Q: What is the target, and where does the binder sit?

A: It is a peptide-methionine (R)-S-oxide reductase from candidate phyla bacteria, or possibly one domain of it. An antibody Fv covers several of its loops and the neighboring strands. All structures and binding effects here are computed, not measured.

Q: Here are the sequences, numbered sequentially along each chain, with HC for heavy and LC for light.

Target: MANSTIKNDKYKKARGGRSKLLNISCADCGTHICLYQKDGPGILKRMYLDRISKSEYENQQNYSLTDIAQLTCPQCKSHLGTPIIYKKESRLAYRLFVGSVSKKTNKKD

Starting antibody: VH: DVQLQESGPGLVKPSQSLSLTCSVTGYSIASSGGHNWIRQFPGNKLEWMGYIGRRGKTAYNPSLKNRVSITRDTSKNQFFLKLNSVTAEDTARYYCTRRDGGEDYWGQGTLVTVSA VL: DIVMTQSQKFMSTSVGDRVSITCKASQNVNRRLAWYQQKPGQSPKLLIYSASFRATGVPDRFTGSGSGTDFTLTINNMKSEDLADYFCQQNYELPRTFGAGTKLELK

Structure prediction before any mutation:
Amino acid sequence: MANSTIKNDKYKKARGGRSKLLNISCADCGTHICLYQKDGPGILKRMYLDRISKSEYENQQNYSLTDIAQLTCPQCKSHLGTPIIYKKESRLAYRLFVGSVSKKTNKKD
Amino acid sequence: DVQLQESGPGLVKPSQSLSLTCSVTGYSIASSGGHNWIRQFPGNKLEWMGYIGRRGKTAYNPSLKNRVSITRDTSKNQFFLKLNSVTAEDTARYYCTRRDGGEDYWGQGTLVTVSA
Amino acid sequence: DIVMTQSQKFMSTSVGDRVSITCKASQNVNRRLAWYQQKPGQSPKLLIYSASFRATGVPDRFTGSGSGTDFTLTINNMKSEDLADYFCQQNYELPRTFGAGTKLELK
């Protein structure tokens, strides 16, 4: 299976240069939401919009904050996260509600 | 390993209710993911009937016109289908399933015949 | 309800062939499209989810493509164990709906 390529940029470097591709799903109904590049270690608290792919939520990183809708499951409409600006890097992100998503490492192609 | 197993009566009379149990081993039904009932008619057409989610929220196919309910008992690790006012058109193989992203588990299915 | 159409009810094929099965949605479903395989006497098995992701244990010869309304499941190097019914399913909105299926048969 062909998958998205890991982005190598200053954000990845700032977090130690290691990344994983994660499949993100709604914890309530199991619907697959997106592929997400997580840079660095730690708990998944935010999804930066420039790291989201393979979903209708991709390509929003250059919108204004007020144009970004809440992150909801397309099937069950559960609220998964809220759009924010991560001030340190001036990046748009979804701040995830605790326990709203399940995640699994995507297999390498 | 993960197993889902459907059980219940194989023959139901018209106008009665169909009740099925899905018994689950290998994981807790209180964990993430949706638990579904799907049926397959003679001729192989598949129909999603509904699901119950991790926190107990349900959704049902409107084609069933409120005849369906899905419940669960997390202490027994089971979830249930009830379909009221059945007709011969409800004759099908009934599957219970669990979906969590790219992981999808199905029972073997149980044939239910609705006949006088 | 979103109607899923598999215009080919039957397809004749040979071992070693490249086979393409199509599915059309009655409205945009983005990438929210799955493919299932069902062999005689067995439960359906998930092959592809989110249009192009292979489920665990699915051989590389199965690939999914498309977005929006037009989707394709491709089997490269057809094998005899691939003779089965294939169903598409949208999971963009409830109710989830399936295509009527495409049966692969030997010539």
């Amino acid at each position: 299976m062909a998958n998205s390529t890991i982005k190598n940029d200053k954000y990845k470097k700032a977090r130690g240069g290691r990344s994983k591709l994660l499949n993100i799903s709604c914890a309530d109904c199991g619907t697959h939401i997106c592929l997400y590049q997580k840079d660095g270690p730690g708990i998944l608290k935010r999804m930066y919009l420039d790291r989201i792919s393979k979903s209708e939520y991709e390509n929003q990183q250059n919108y204004s904050l007020t144009d970004i809708a809440q992150l909801t499951c397309p099937q069950c409409k559960s609220h998964l996260g809220t759009p924010i600006i991560y001030k340190k890097e001036s990046r748009l992100a979804y701040r995830l509600f605790v326990g709203s998503v399940s995640k699994k490492t995507n297999k390498k192609d | 390993d993960v197993q889902l197993q459907e059980s219940g009566p194989g023959l139901v009379k018209p106008s009665q209710s169909l009740s099925l149990t899905c018994s689950v081993t290998g994981y807790s039904i209180a964990s993430s993911g949706g638990h579904n009932w799907i049926r397959q008619f003679p001729g192989n057409k598949l129909e999603w009937m509904g699901y119950i989610g991790r926190r107990g929220k349900t959704a049902y196919n409107p084609s069933l016109k409120n005849r369906v309910s899905i419940t669960r008992d997390t202490s027994k690790n089971q979830f249930f289908l009830k379909l009221n006012s059945v007709t011969a058109e409800d004759t099908a193989r009934y599957y219970c399933t669990r979906r969590d992203g790219g992981e999808d588990y199905w029972g073997q299915g149980t044939l239910v015949t609705v006949s006088a | 309800d979103i109607v899923m159409t598999q215009s080919q009810k039957f397809m004749s094929t040979s071992v070693g062939d490249r086979v393409s099965i199509t599915c059309k949605a009655s409205q945009n479903v983005n990438r929210r499209l799955a493919w299932y395989q069902q062999k005689p006497g067995q439960s359906p098995k998930l092959l592809i989810y989110s249009a192009s992701f292979r489920a665990t244990g699915v051989p590389d010869r199965f690939t999914g493509s498309g977005s929006g309304t037009d989707f394709t499941l491709t089997i490269n190097n057809m094998k005899s164990e691939d003779l089965a019914d294939y169903f598409c399913q949208q999971n963009y909105e409830l109710p989830r709906t399936f295509g009527a299926g495409t049966k692969l048969e030997l010539k």

Each variant is compared with the working design, the best so far. What does LC R31P do in CDR-L1?

A: It is predicted to be harmful. Arginine lies against target K54 despite their like charges, whereas proline only grazes target E56. The lost packing may outweigh any relief from repulsion.

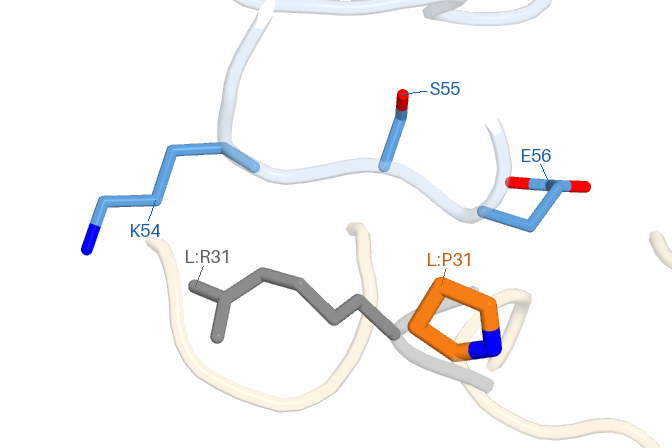
LC R31P near target K54, S55 and E56, with the old side chain gray, the new one orange and the target blue. Throughout, dashed lines are the polar contacts of just the one model drawn; a bond that most other predictions lack is treated as absent in the text.

Q: And HC R99P, in CDR-H3?

A: This is also predicted to be harmful. Arginine only brushes target C29 and G30, and proline rests on G30. However, HC G34's backbone hydrogen bond moves from target C29 to D28, and contacts with target A27 are lost, so the rigid ring may disturb neighboring loops.

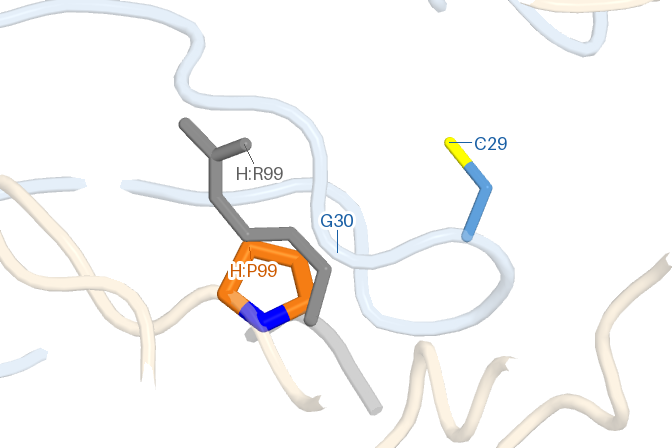
HC R99P beside target C29 and G30.

Q: What about HC G101N/LC N91V, in both CDR3 loops?

A: The pair is predicted to be very harmful. Asparagine keeps glycine's backbone bond to target G30 and adds packing on target N23, while valine loses LC N91's backbone bond to target Q75. Either change could be responsible.

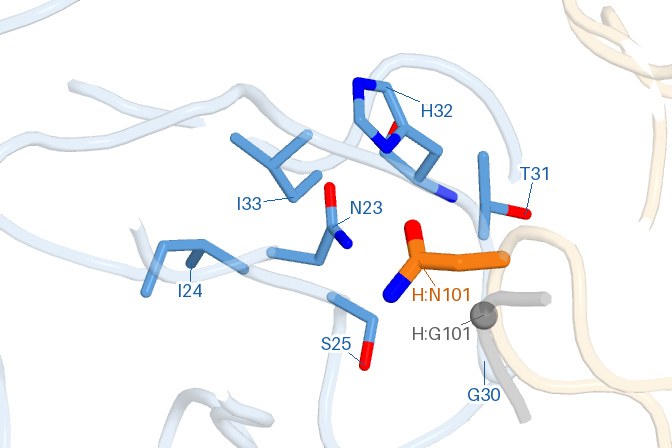
HC G101N near target N23, G30 and H32.

Q: How does HC G101E/LC T56L fare?

A: The prediction is strongly harmful. Glutamate hydrogen-bonds to target N23 but gives up the bond to target G30, and CDR-H1 loses its backbone bonds to target A27 and C29. The CDR-L2 leucine merely skims target D109. HC 101 may have little room for a side chain, though neither variant isolates it.

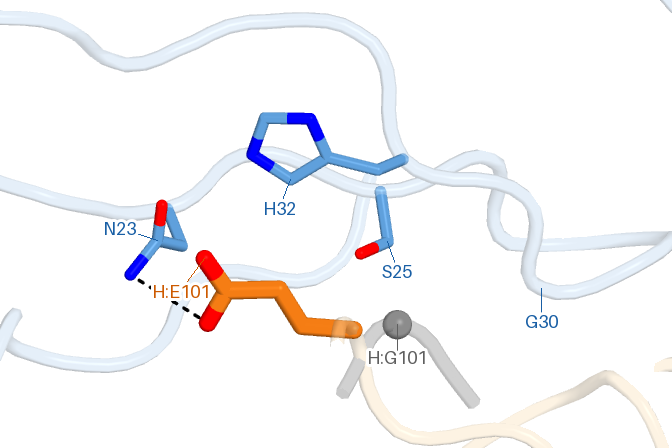
HC G101E near target N23, G30 and H32.

Q: What happens with HC G33K, in CDR-H1?

A: It is predicted to be very harmful. Lysine packs against target A27 and G30, but glycine's backbone bond to A27 disappears, as does HC G34's to target C29. The long side chain probably pushes the backbones out of alignment.

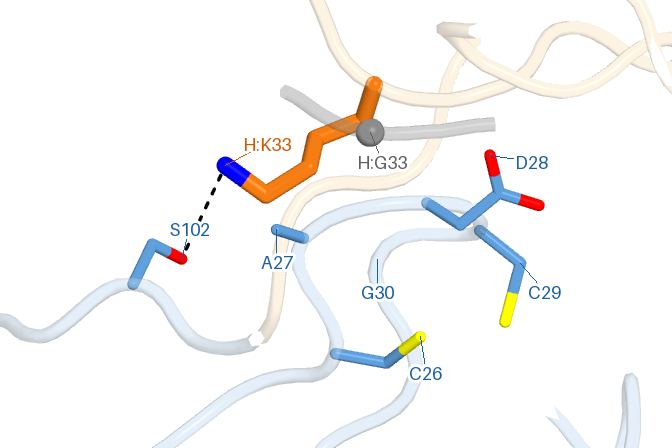
HC G33K beside target A27, C29 and G30.

Q: And HC G34S, next door?

A: This change is predicted to be helpful and joins the working design. Serine keeps glycine's backbone bond to target C29, adds a side-chain bond to that backbone and packs against the residue. A small hydroxyl seems to reinforce the pairing without crowding it.

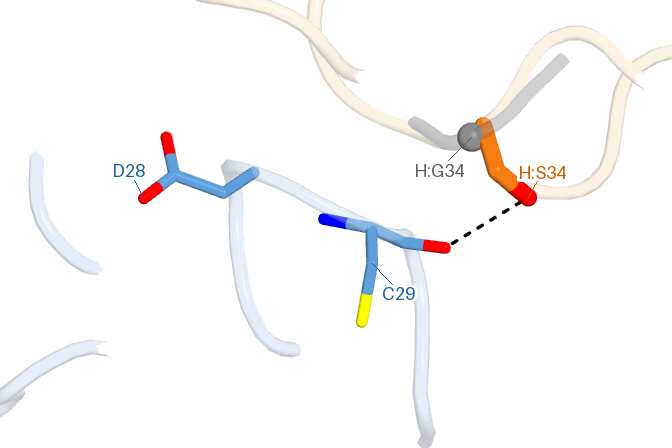
HC G34S beside target D28 and C29.

Q: What of HC S34V/R55H?

A: Together they are predicted to be very harmful, and no reliable pose emerges. Valine lacks the hydroxyl that bonds to target C29, and a mostly neutral histidine would poorly replace the CDR-H2 arginine's salt bridge to target D28. Both explanations are inferences.

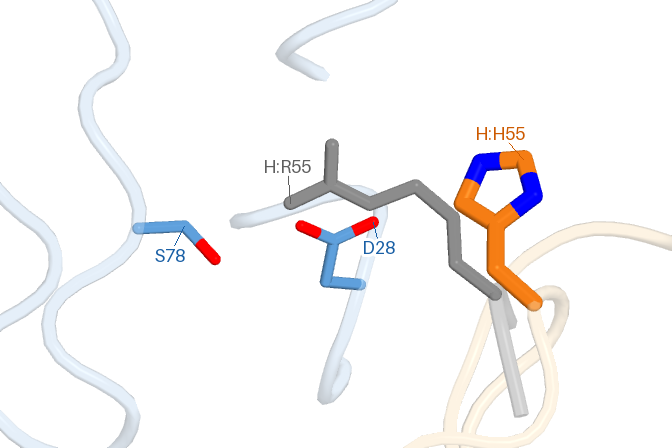
HC R55H, laid onto the earlier design's pose, near target D28 and S78.

Q: How about HC Y51V, in CDR-H2?

A: It is predicted to be severely harmful. Tyrosine rests against target C29, which a short, branched valine may fail to reach. The variant's placement is too uncertain to assign new contacts.

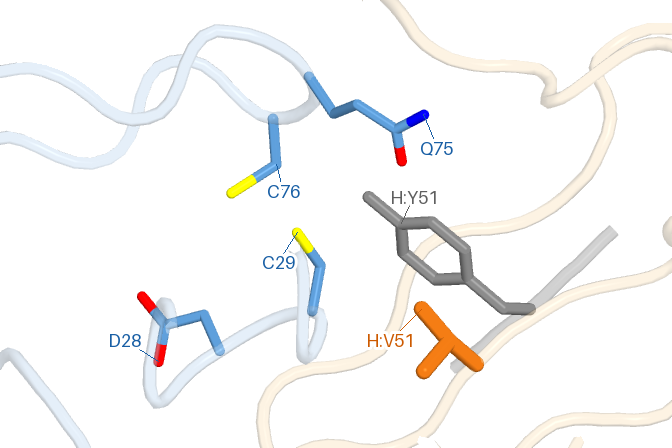
HC Y51V near target C29, Q75 and C76.

Q: And HC G53K, in the same loop?

A: It is predicted to be harmless, with no real gain, so glycine stays. Where glycine hardly meets target D28, lysine forms a salt bridge with it and packs on target C29 and C76. HC R54 and R55 lose their own bridges to D28, suggesting that one charge partner simply replaces the others.

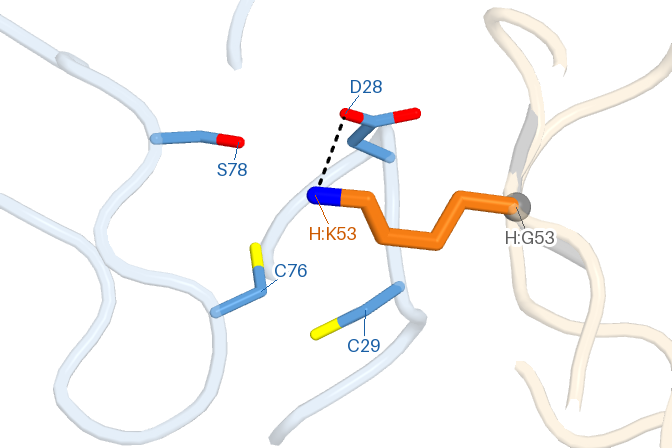
HC G53K among target D28, C29 and C76.

Q: What does LC N30R do in CDR-L1?

A: The predicted effect is neutral, and asparagine stays. Both residues lie against target E56, but arginine loses the hydrogen bond and forms no salt bridge. That bond appears dispensable.

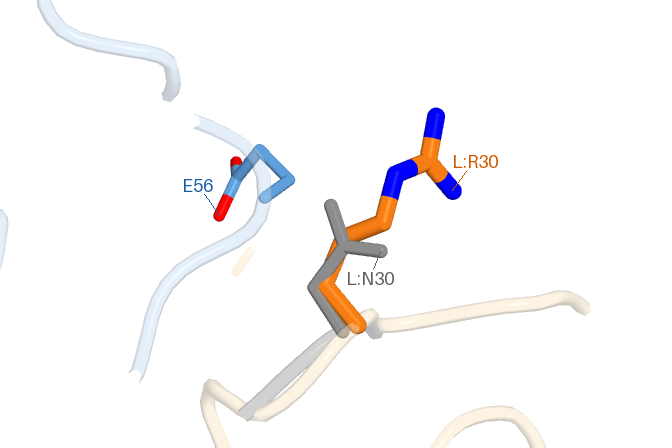
LC N30R beside target E56.

Q: What about HC Y51S?

A: Serine is predicted to be harmful, though less so than valine. It makes no lasting target contact, so the packing on target C29 is gone. Both replacements suggest that tyrosine's reach matters, but the contacts do not explain why valine fares worse.

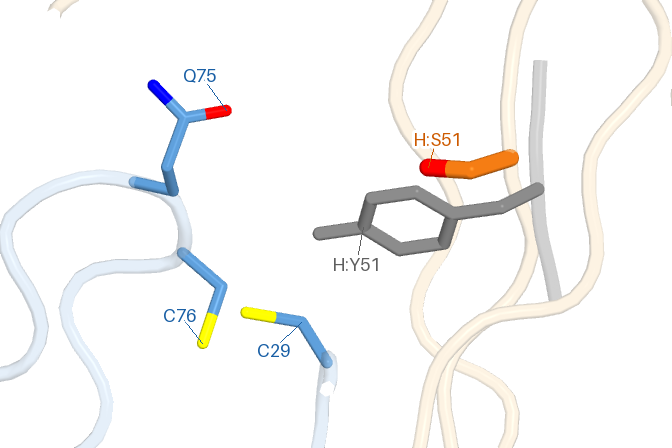
HC Y51S near target C29, Q75 and C76.

Q: And LC F53W/E93L, in CDR-L2 and CDR-L3?

A: This combination is predicted to be harmful. Phenylalanine nestles among target A2, N23, L35, K54 and N106, while tryptophan retains only L35 and N106. Leucine, like glutamate, stays at the fringe near target Q75. The larger ring may fit poorly, although its effect is not isolated.

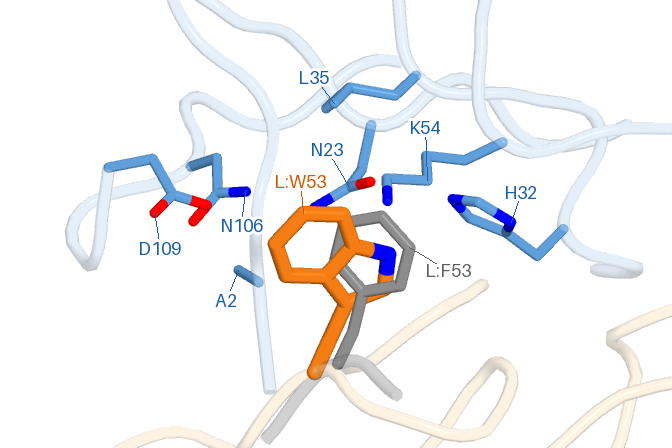
LC F53W among target A2, N23, L35, K54 and N106.

Q: How does HC R54I/LC R54E turn out, in both CDR2 loops?

A: The pair is predicted to be harmful. The HC arginine forms a salt bridge with target D28 and bonds to the backbone of target A27, D28 and G99, whereas isoleucine engages only A27. The LC glutamate loses arginine's packing on target M1. Either loss could contribute.

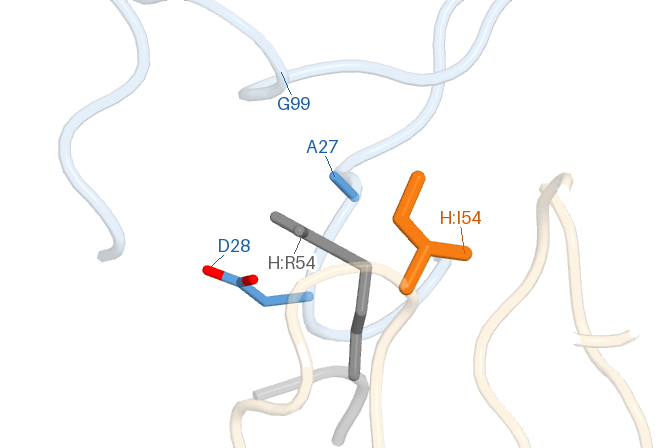
HC R54I near target A27, D28 and G99.

Q: What about LC R32Y/S52D, in CDR-L1 and CDR-L2?

A: These changes are predicted to be helpful, and both enter the working design. Tyrosine gives up arginine's salt bridge to target E56 and its bonds to the target H32 and I33 backbone. Instead it hydrogen-bonds to E56 and lies against target T31, E56 and P74. Where serine only grazes target M1 and A2, aspartate pairs with their backbone and forms a salt bridge with target K54. Ring packing and charge matching may both help, but their shares cannot be separated.

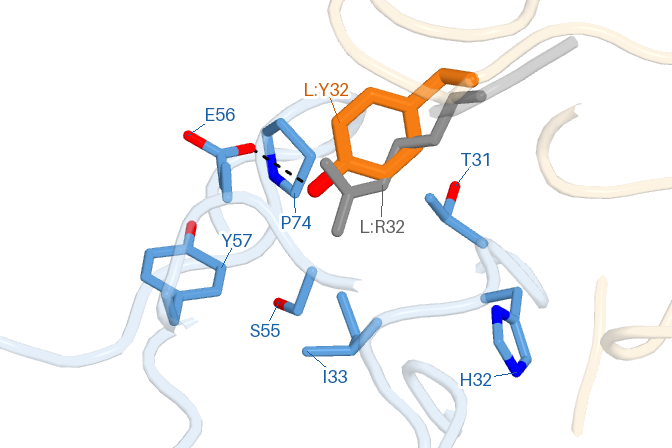
LC R32Y among target T31, H32, E56 and P74.

Q: And LC Y49R, in the framework?

A: It is predicted to be harmful. Arginine preserves the hydrogen bond to target N23 but loses tyrosine's packing on target H32, and LC S50 stops packing there too. The aromatic ring seems to matter beyond its hydroxyl.

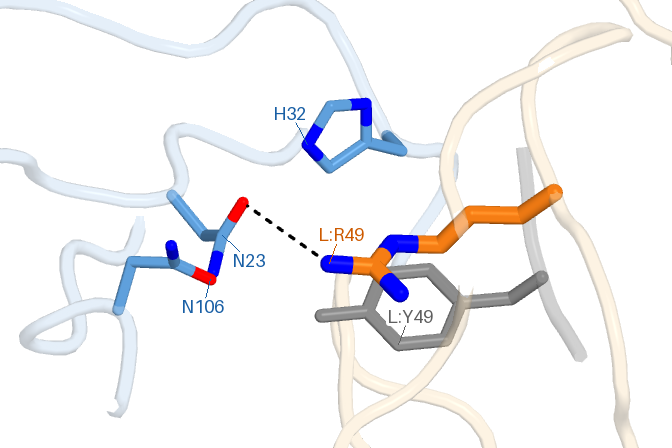
LC Y49R near target N23, H32 and N106.

Q: Which design is best overall?

A: The one carrying HC G34S and LC R32Y/S52D. It is predicted to bind far better than the start, with a confidently modelled interface.

Its sequence: VH: DVQLQESGPGLVKPSQSLSLTCSVTGYSIASSGSHNWIRQFPGNKLEWMGYIGRRGKTAYNPSLKNRVSITRDTSKNQFFLKLNSVTAEDTARYYCTRRDGGEDYWGQGTLVTVSA VL: DIVMTQSQKFMSTSVGDRVSITCKASQNVNRYLAWYQQKPGQSPKLLIYSADFRATGVPDRFTGSGSGTDFTLTINNMKSEDLADYFCQQNYELPRTFGAGTKLELK

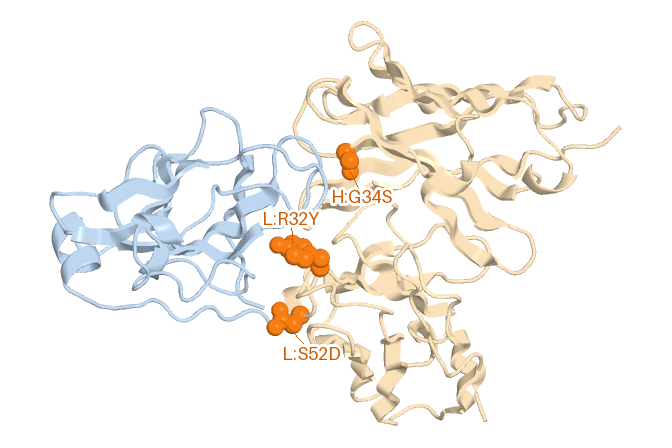
The whole final complex, with the target pale blue, the binder pale orange and side chains that differ from the start as orange spheres.

Q: What does this target want from a binder?

A: The predictions favor close backbone pairing with the target loop from A27 to G30, using glycine at HC 33, serine at HC 34 and probably glycine at HC 101. Around that loop, they favor tyrosine at HC 51 against target C29 and positive charge near target D28, supplied by HC R54 and R55. Extra lysine there brings no gain.

On the light chain, they favor LC Y49 against target H32, probably LC F53 beside target L35, and LC R31 along target K54. They also favor, as a pair, LC Y32 at target E56 and P74 and LC D52 opposite target K54.

They disfavor proline at LC 31 or HC 99, bulk where the backbones meet, and small residues at HC 51. New side-chain contacts tend not to pay when they displace the backbone hydrogen bonds.